Interface edits to a minibinder against a DUF3887 domain-containing protein

A tyrosine on a β-strand, its ring covered by several binder side chains, marked the binding site on the target, a DUF3887 domain-containing protein from Bittarella massiliensis. Nothing was measured in the laboratory: structures and outcomes alike were computed predictions.

Target sequence: MQVKKWLGTALALVLALGCLSGCGGKLPEGFSRDEVIAQAKAASQLLEEEDYQGLVACWRPDLRDGQLEEKLHQAWEGLGGPELGERSEYTAEEAVGREDEGGEPYVVVLLIAKYERGKVQYTISLDKEGRLVGFYLK

Starting binder, 63 residues: FFDGYEIISIRYIDGKRIFFAKHKENPKAARVALVWNEEKQEPEGVAIFNPRKSEEEVIEYLL

Here is the predicted structure of the unmutated complex.
């Protein structure tokens, strides 16, 4: 039980770092907080519009494949996305820097979006060229 | 959900089942994960992520 709180704590630490610095802290060289948050919001909005092909096009080319459009569609529908209604706000927006296993920097953007009939937490990872390298929904 | 993918790992955490799968034909393509709630018999989360990403980091973002 306590170990699972610590697994969730890593996400909370990302949020706490943002809260402590008041603007999400510093990112790796070459990233702008406002820009990466805007890019993450644009990606989430493509999903909201059910523009799965457009969202696939945002991905780093080596990571995408012919199945990705259908997986995004199935993910959004399976989680009840189309039934959420209109988004009223993003209630949380934070960005933190990470390094991949090769030492290459990227950013992770957390968005919590409130809709008429629910909420979605988006965790969206972007490389230094602004391409998607991770997309998480819950 | 896993058509075209091969399940490579299943984790059981807090009454949830988390499936990790890789693309059958392209090992460099993004992998997928699905969080299944056992009590509700419904999905709770989905990940699409870099194959170099650890399962532990993916779990942190999904749970």
């Amino acid at each position: 039980m306590q170990v699972k709180k610590w697994l969730g704590t890593a996400l909370a630490l990302v949020l706490a770092l943002g809260c402590l610095s008041g603007c999400g802290g510093k990112l790796p060289e070459g990233f702008s907080r406002d820009e990466v948050i805007a890019q993450a919001k644009a990606a989430s909005q493509l999903l909201e519009e059910e523009d799965y092909q457009g969202l696939v096009a945002c991905w780093r080319p080596d990571l995408r494949d012919g199945q990705l459009e259908e997986k995004l569609h199935q993910a959004w529908e399976g989680l009840g996305g189309p039934e959420l209604g209109e988004r009223s706000e993003y209630t949380a927006e934070e960005a933190v820097g990470r390094e991949d296993e090769g030492g290459e920097p990227y950013v992770v953007v957390l968005l919590i979006a409130k809709y008429e009939r629910g909420k979605v937490q988006y965790t969206i990872s972007l490389d230094k060229e602004g391409r998607l390298v991770g997309f998480y929904l819950k | 959900f896993f058509d075209g993918y091969e399940i490579i790992s299943i984790r059981y955490i807090d009454g949830k089942r988390i499936f990790f799968a890789k693309h059958k034909e392209n090992p460099k393509a993004a992998r997928v994960a699905l969080v299944w709630n056992e009590e509700k018999q419904e999905p709770e989360g989905v990940a699409i992520f870099n194959p170099r990403k650890s399962e532990e980091e993916v779990i942190e973002y999904l749970l």

That tyrosine was target Y136. The binder's fourth strand and the following loop paired with the backbone around it, at target V133, F135 and L137, while the binder's helix lay over the ring. On the other side of this pairing, the binder met target W59 and a largely helical surface running from L63 to L79. Each variant was made from the best design so far, called the baseline, and compared with it.

1. With K28Y and P43I together, binding was expected to increase relative to the starting design. On the binder's fourth strand, P43 had only grazed target G78 and L79, whereas isoleucine packed against both. Binder loop residue 28 stayed at the fringe of target D62 and L63, and binder F49 gained contact with target Y136. Better nonpolar packing was a plausible cause, although neither edit was tested alone. Both were carried forward.

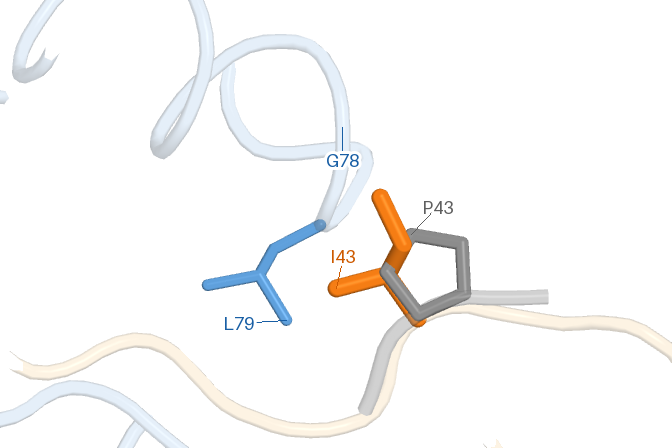
P43I beside target G78 and L79, with the old side chain in gray, the new one in orange and target residues in blue. Each close-up shows one of several predicted models, with close polar atoms joined by dashes; the discussion ignores those that don't recur across predictions.

2. Against the baseline, the variant with I48Y and E57Y lost heavily on predicted affinity. Binder strand residue I48 had sat among target W59, L68 and L72, and helix residue E57 had formed a salt bridge with target R98 and a hydrogen bond to Y106. The variant could not be placed reliably on the target, so its contacts were unknown. Crowding of the hydrophobic pocket, loss of the charge pair or both may have contributed. Neither edit was kept.

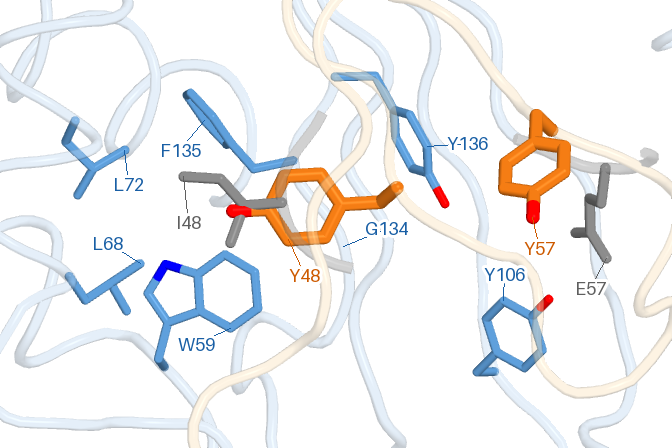
I48Y and E57Y laid onto the earlier pose, with target W59, L68, L72 and Y106.

3. In the modelled complex, the variant with F1D and L62Q bound far less favorably than the baseline. The binder's N-terminal F1 had touched target K71, Q74 and A75, but aspartate held no steady contact. In the binder's helix, Q62 gave up leucine's packing against target Y136 and made a backbone hydrogen bond to K138. Binder I43 also lost target G78 and L79. Each edit replaced a hydrophobic contact residue with a polar one, so either could have been responsible, and both were dropped.

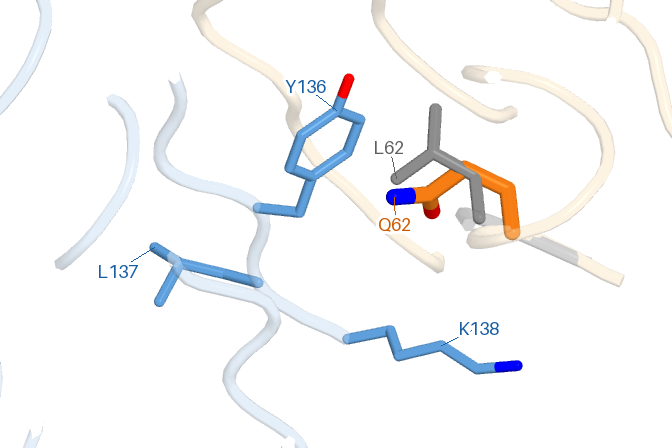
L62Q beside target Y136, L137 and K138.

4. A30G was predicted to impair binding. This binder loop residue kept its backbone hydrogen bond with target L63 but, without its methyl group, no longer packed against that leucine. At target Q67, binder Y5 lost contact and binder H23 gained a hydrogen bond. The missing methyl, perhaps with a more flexible loop, was the likely cost. Alanine was retained.

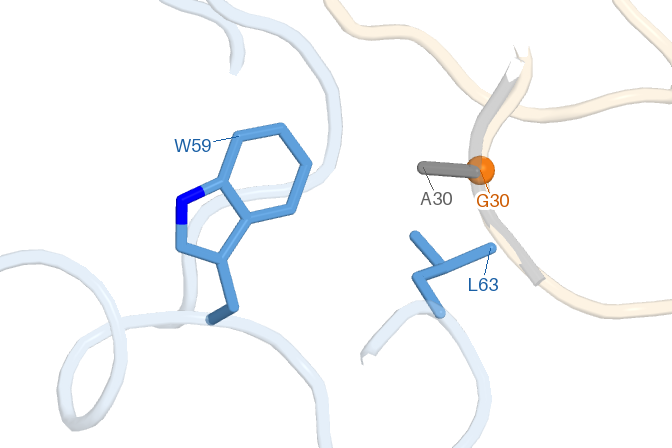
A30G beside target W59 and L63.

5. K53H gave a binder computed to bind more strongly than the baseline. In the loop before the binder's helix, lysine had hydrogen-bonded to target Y106, whereas histidine nestled against D100, Y106 and V133. Neighboring binder R52 gained contact with target D100 and a backbone hydrogen bond with E101, and binder N50 reached target L63, although some packing at target A75, G78 and L79 was lost. A compact ring apparently seated this loop better than a flexible chain. K53H joined the baseline.

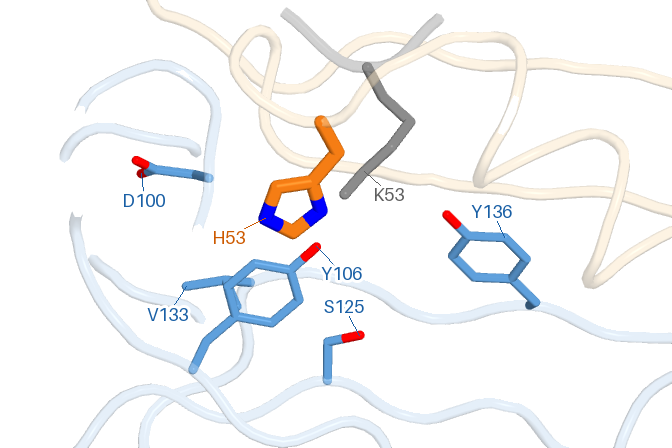
K53H among target D100, Y106, S125, V133 and Y136.

6. With R52Y, predicted binding was essentially untouched. Like arginine, tyrosine in this binder loop lay against target D100 and kept the backbone hydrogen bond with E101. This suggested that the loop's placement mattered more than its positive charge. The edit was not adopted.

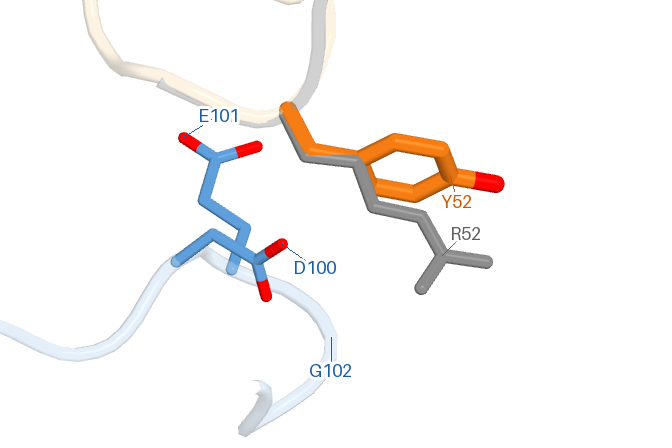
R52Y beside target D100, E101 and G102.

7. After D3Y, binding was expected to stay about level with the baseline. This residue in the binder's N-terminal loop hydrogen-bonded to target K71 through its backbone, which either side chain allowed. The ring added no contact, and D3 remained.

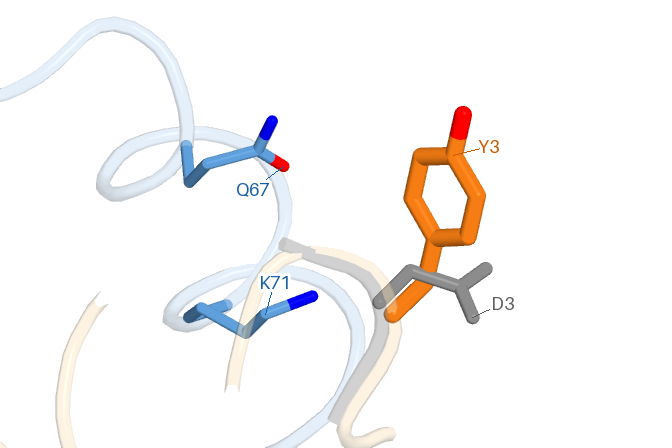
D3Y near target Q67 and K71.

8. Against the baseline, L62Y lost by a wide margin on predicted affinity. At the end of the binder's helix, tyrosine still touched target Y136 and added packing and hydrogen bonds at L137 and K138. Elsewhere, however, binder A29, I48 and V58 lost contact with target D65, L68 and Y136, respectively. The larger side chain may have shifted the binder, making local contacts at the expense of the overall fit. Leucine stayed.

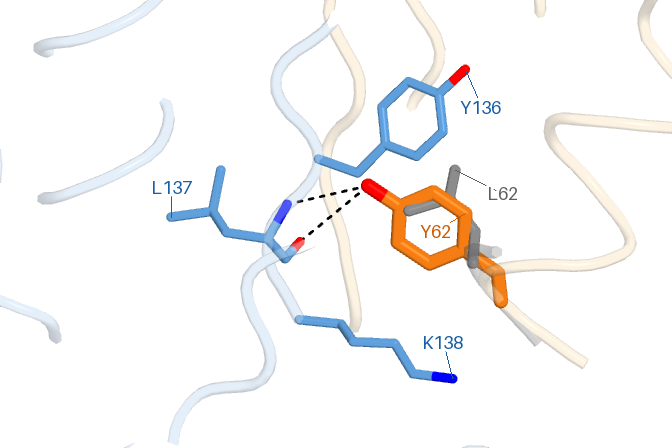
L62Y beside target Y136, L137 and K138.

9. In the computed complex, the A47Y variant bound much less favorably than the baseline. Alanine on the binder's pairing strand had rested against target Y136, and tyrosine spread onto G134 and F135 as well. Binder N50 gained packing with target V133, but binder F49 and V58 came off target Y136, and binder Y61 lost a backbone hydrogen bond to target Q121. The ring probably intruded where the binder's strand and helix closed around the target tyrosine. The edit was discarded.

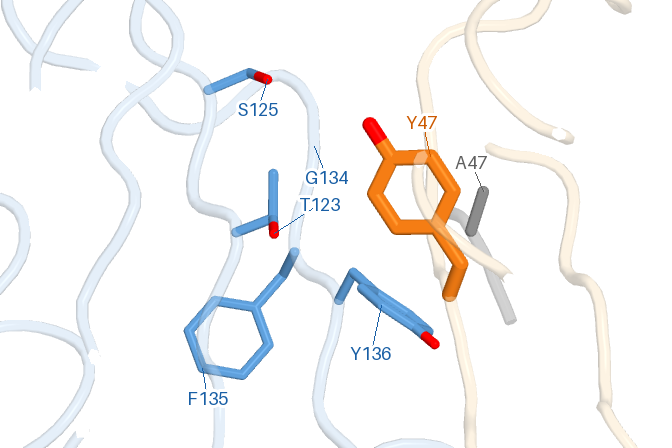
A47Y with target T123, S125, G134, F135 and Y136.

10. L63G, at the binder's C-terminus, was predicted to impair binding. The leucine's backbone had hydrogen-bonded to target K138, which glycine only brushed. Because glycine has the same backbone groups, the loss may have reflected a more mobile chain end. The baseline was unchanged.

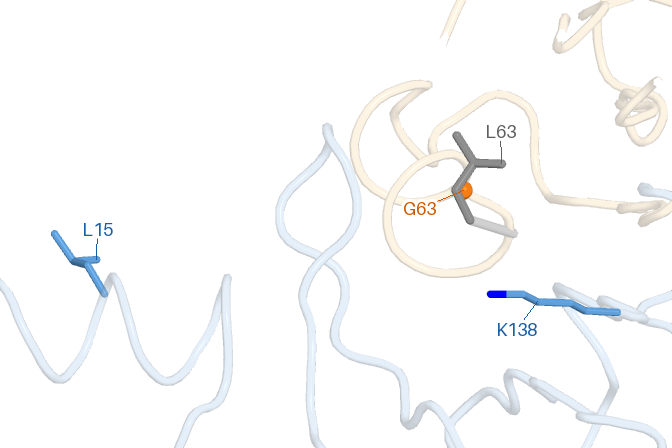
Binder edit L63G near target L15 and K138.

11. K40Y and V46M together gave a binder computed to bind about as strongly as the baseline. Binder loop residue 40 made no lasting target contact in either form. On the pairing strand, M46 reproduced valine's packing against target A75 and its backbone hydrogen bond with L137, so the longer chain found no new partner. Neither edit was carried forward.

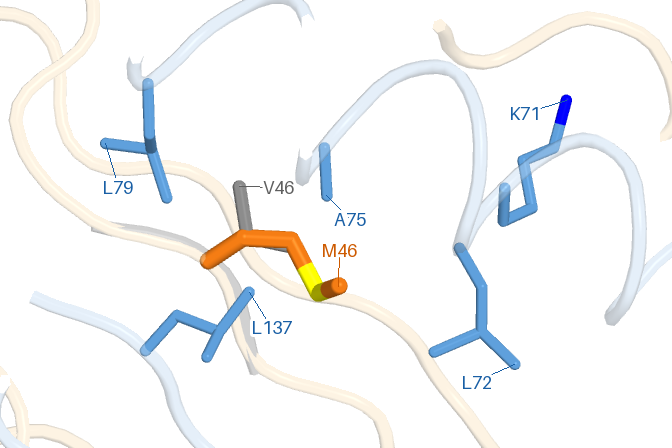
V46M among target K71, L72, A75, L79 and L137.

12. With V46Y, predicted binding was improved. Tyrosine preserved the strand's backbone bond with target L137 and extended from target A75 to G78 and L79. Alanine and glycine leave a shallow surface on a helix, which a broad ring may have covered better than valine or methionine. The gain came despite lost contacts between binder F1, I43 and F49 and target Q74, L79 and Y136, respectively. V46Y entered the baseline.

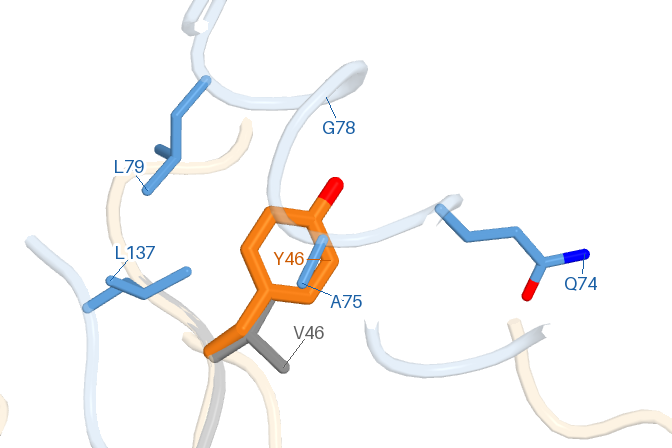
V46Y beside target Q74, A75, G78, L79 and L137.

13. After H23K, binding was expected to remain roughly level with the baseline. Histidine on the binder's second strand had leaned on target D65, and lysine added a salt bridge to it, along with packing and a hydrogen bond at Q67. The new contacts did not explain the tie, although polar bonds often do little more than repay the cost of displacing water. H23 was retained.

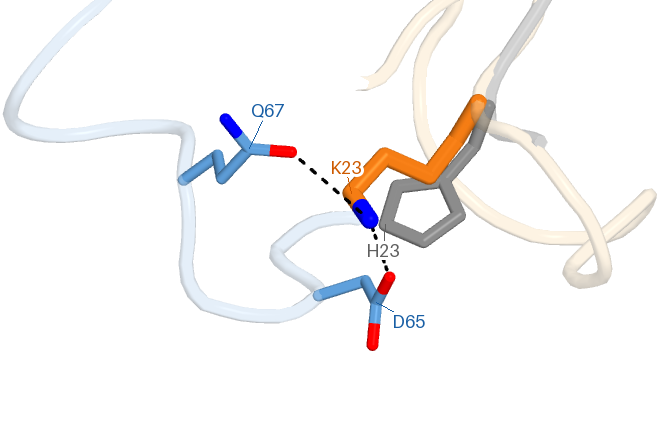
H23K with target D65 and Q67, the old binder laid onto the new pose.

14. Against the baseline, I48L roughly tied on predicted affinity. Leucine on the binder's pairing strand kept the backbone bond with target F135 and still met W59, L68 and L72, losing only K71. The pocket appeared to accept either aliphatic shape of this size. Isoleucine remained.

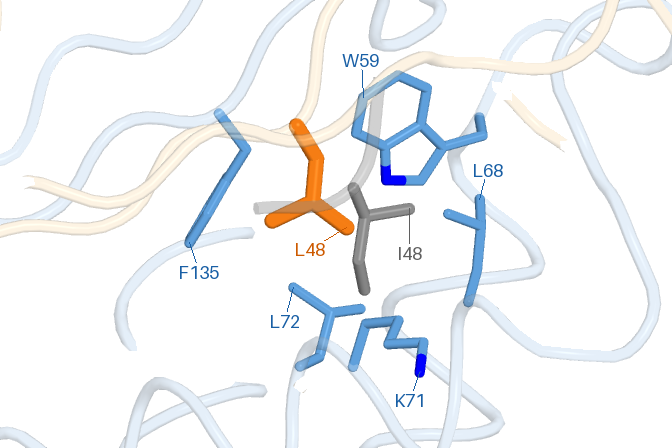
I48L among target W59, L68, K71, L72 and F135.

15. In the modelled complex, the variant with F1V and N50W bound less favorably than the baseline. Binder V1 kept the backbone hydrogen bond to target K71 but lost phenylalanine's packing there. In the loop after the pairing strand, W50 added target R60 to asparagine's contacts with L63 and V133. Binder R52 traded its backbone bond with target E101 for salt bridges to D100 and E104, and binder H53 left target D100. Either the smaller N-terminal residue or the disturbed loop could have caused the decline. Both edits were dropped.

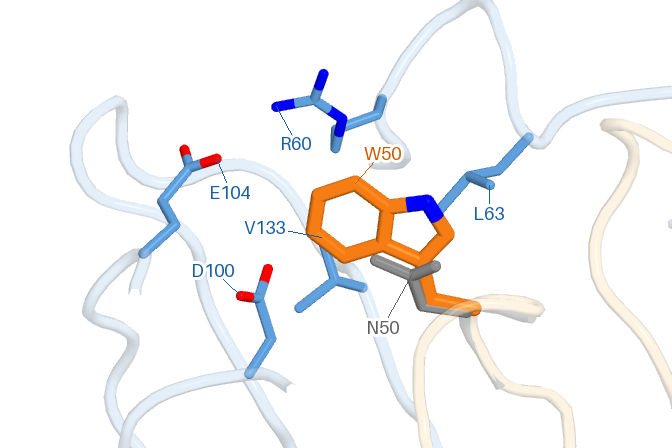
N50W with target R60, L63, D100, E104 and V133.

16. A30V with R52Q was predicted to make little difference to binding. Binder V30 kept alanine's contacts with target L63 and also reached W59, while binder Y5 lost target Q67. Binder Q52 met target D100 and E101 just as arginine and tyrosine had, again suggesting a tolerant loop position. The pair was not adopted.

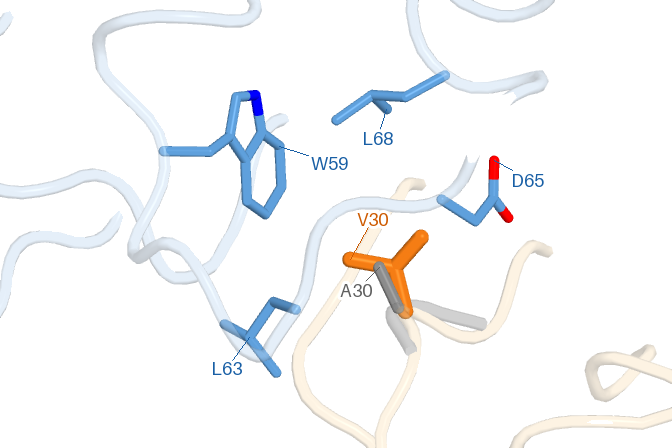
A30V from the paired variant, with target W59, L63, D65 and L68.

17. A30V alone gave a binder computed to bind about as strongly as the baseline. Valine again added target W59, and binder Y5 again lost target Q67, so R52Q had probably masked no benefit. Together with A30G, this implied that the loop gained from a methyl group against target L63, and no further from a slightly larger side chain. Alanine stayed.

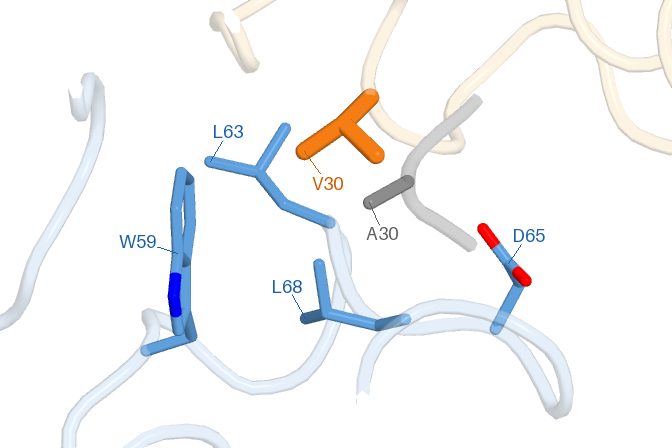
A30V alone, with target W59, L63, D65 and L68.

18. With Y5T and Y61V, predicted binding was largely untouched. On the binder's first strand, threonine surrendered tyrosine's packing against target Q67 and K71. In the helix, V61 lost target V108 and the hydrogen bond to R98, kept T123 and Y136, and gained L17 and a backbone bond to Q121. Binder E60 lost its salt bridge to target R98. New contacts from binder F1, V32 and E57 to target Q74, K71 and Y106, respectively, may have offset the losses. Neither edit was kept.

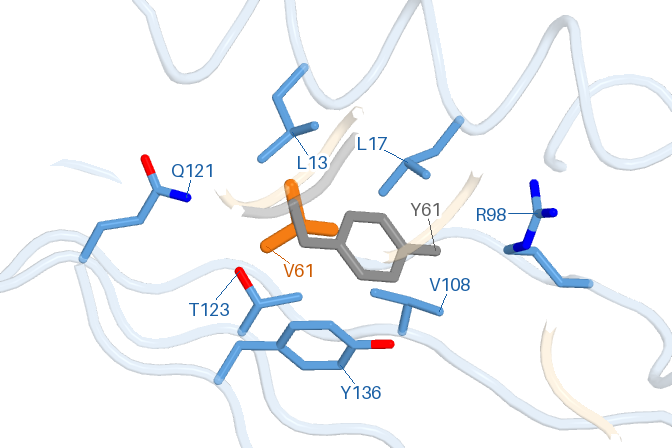
Y61V among target L17, R98, V108, Q121, T123 and Y136.

19. With F1Y and Y61M together, binding was expected to decrease relative to the baseline. Binder Y1 kept the N-terminal contacts with target K71 and added Q74. In the helix, M61 still covered target V108, T123 and Y136, but touched R98 without tyrosine's hydrogen bond. That bond had also vanished without penalty in the variant containing Y61V, so the contacts did not clearly explain the decline or assign it to either edit. Both were dropped.

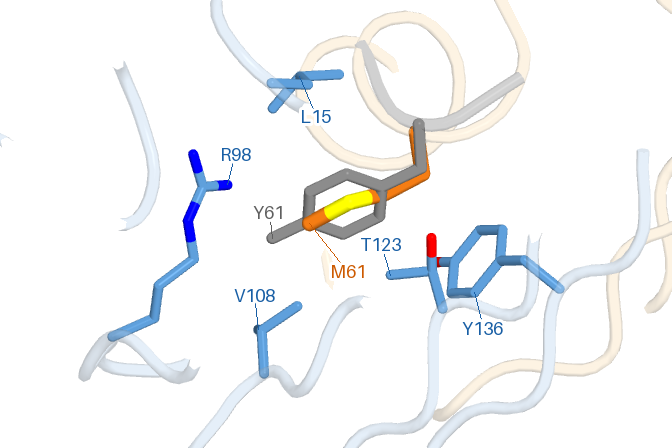
Y61M with target L15, R98, V108, T123 and Y136, the old binder laid onto the new pose.

The best design overall carried K28Y, P43I, V46Y and K53H. It was predicted to bind far better than the starting design, and its interface was modelled with confidence.

Final binder: FFDGYEIISIRYIDGKRIFFAKHKENPYAARVALVWNEEKQEIEGYAIFNPRHSEEEVIEYLL

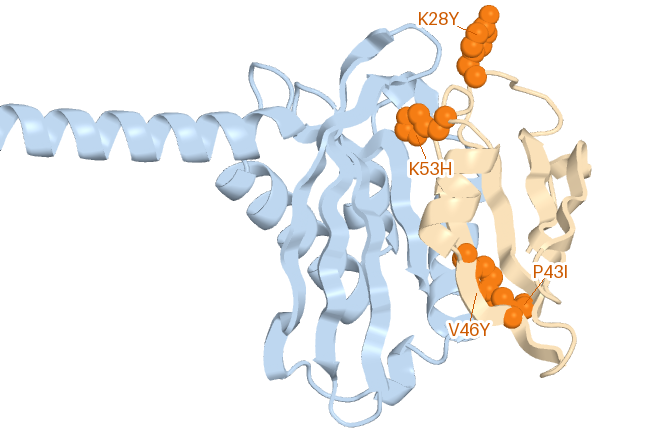
The whole final complex, with the target in pale blue, the binder in pale orange and side chains that differ from the start as orange spheres.

The predictions favored a binder that paired its backbone with target V133, F135 and L137 and matched side-chain size to each neighboring surface. Along the binder's strand, this meant tyrosine at 46 against target A75, G78 and L79, a small residue at 47 against Y136, and isoleucine or leucine at 48 in the pocket of W59, L68 and L72. In the binder's loops, histidine at 53 suited target D100, Y106 and V133, and alanine or valine at 30 suited target L63. Binder V58, Y61 and L62 covered target Y136, with leucine preferred at 62. Binder Y28 and I43 were supported only as a pair, and neither held a steady target contact in the final model.

The substitutions tried at binder positions 3, 23 and 52 made little predicted difference, even when they added polar bonds. The predictions disfavored glycine at 30 or 63 and, strongly, tyrosine at 47 or 62, where new local contacts came with losses elsewhere. Replacements of F1, and large aromatic residues at 48, 50 or 57, appeared only in paired variants that fared worse, so they warranted caution without being individually ruled out.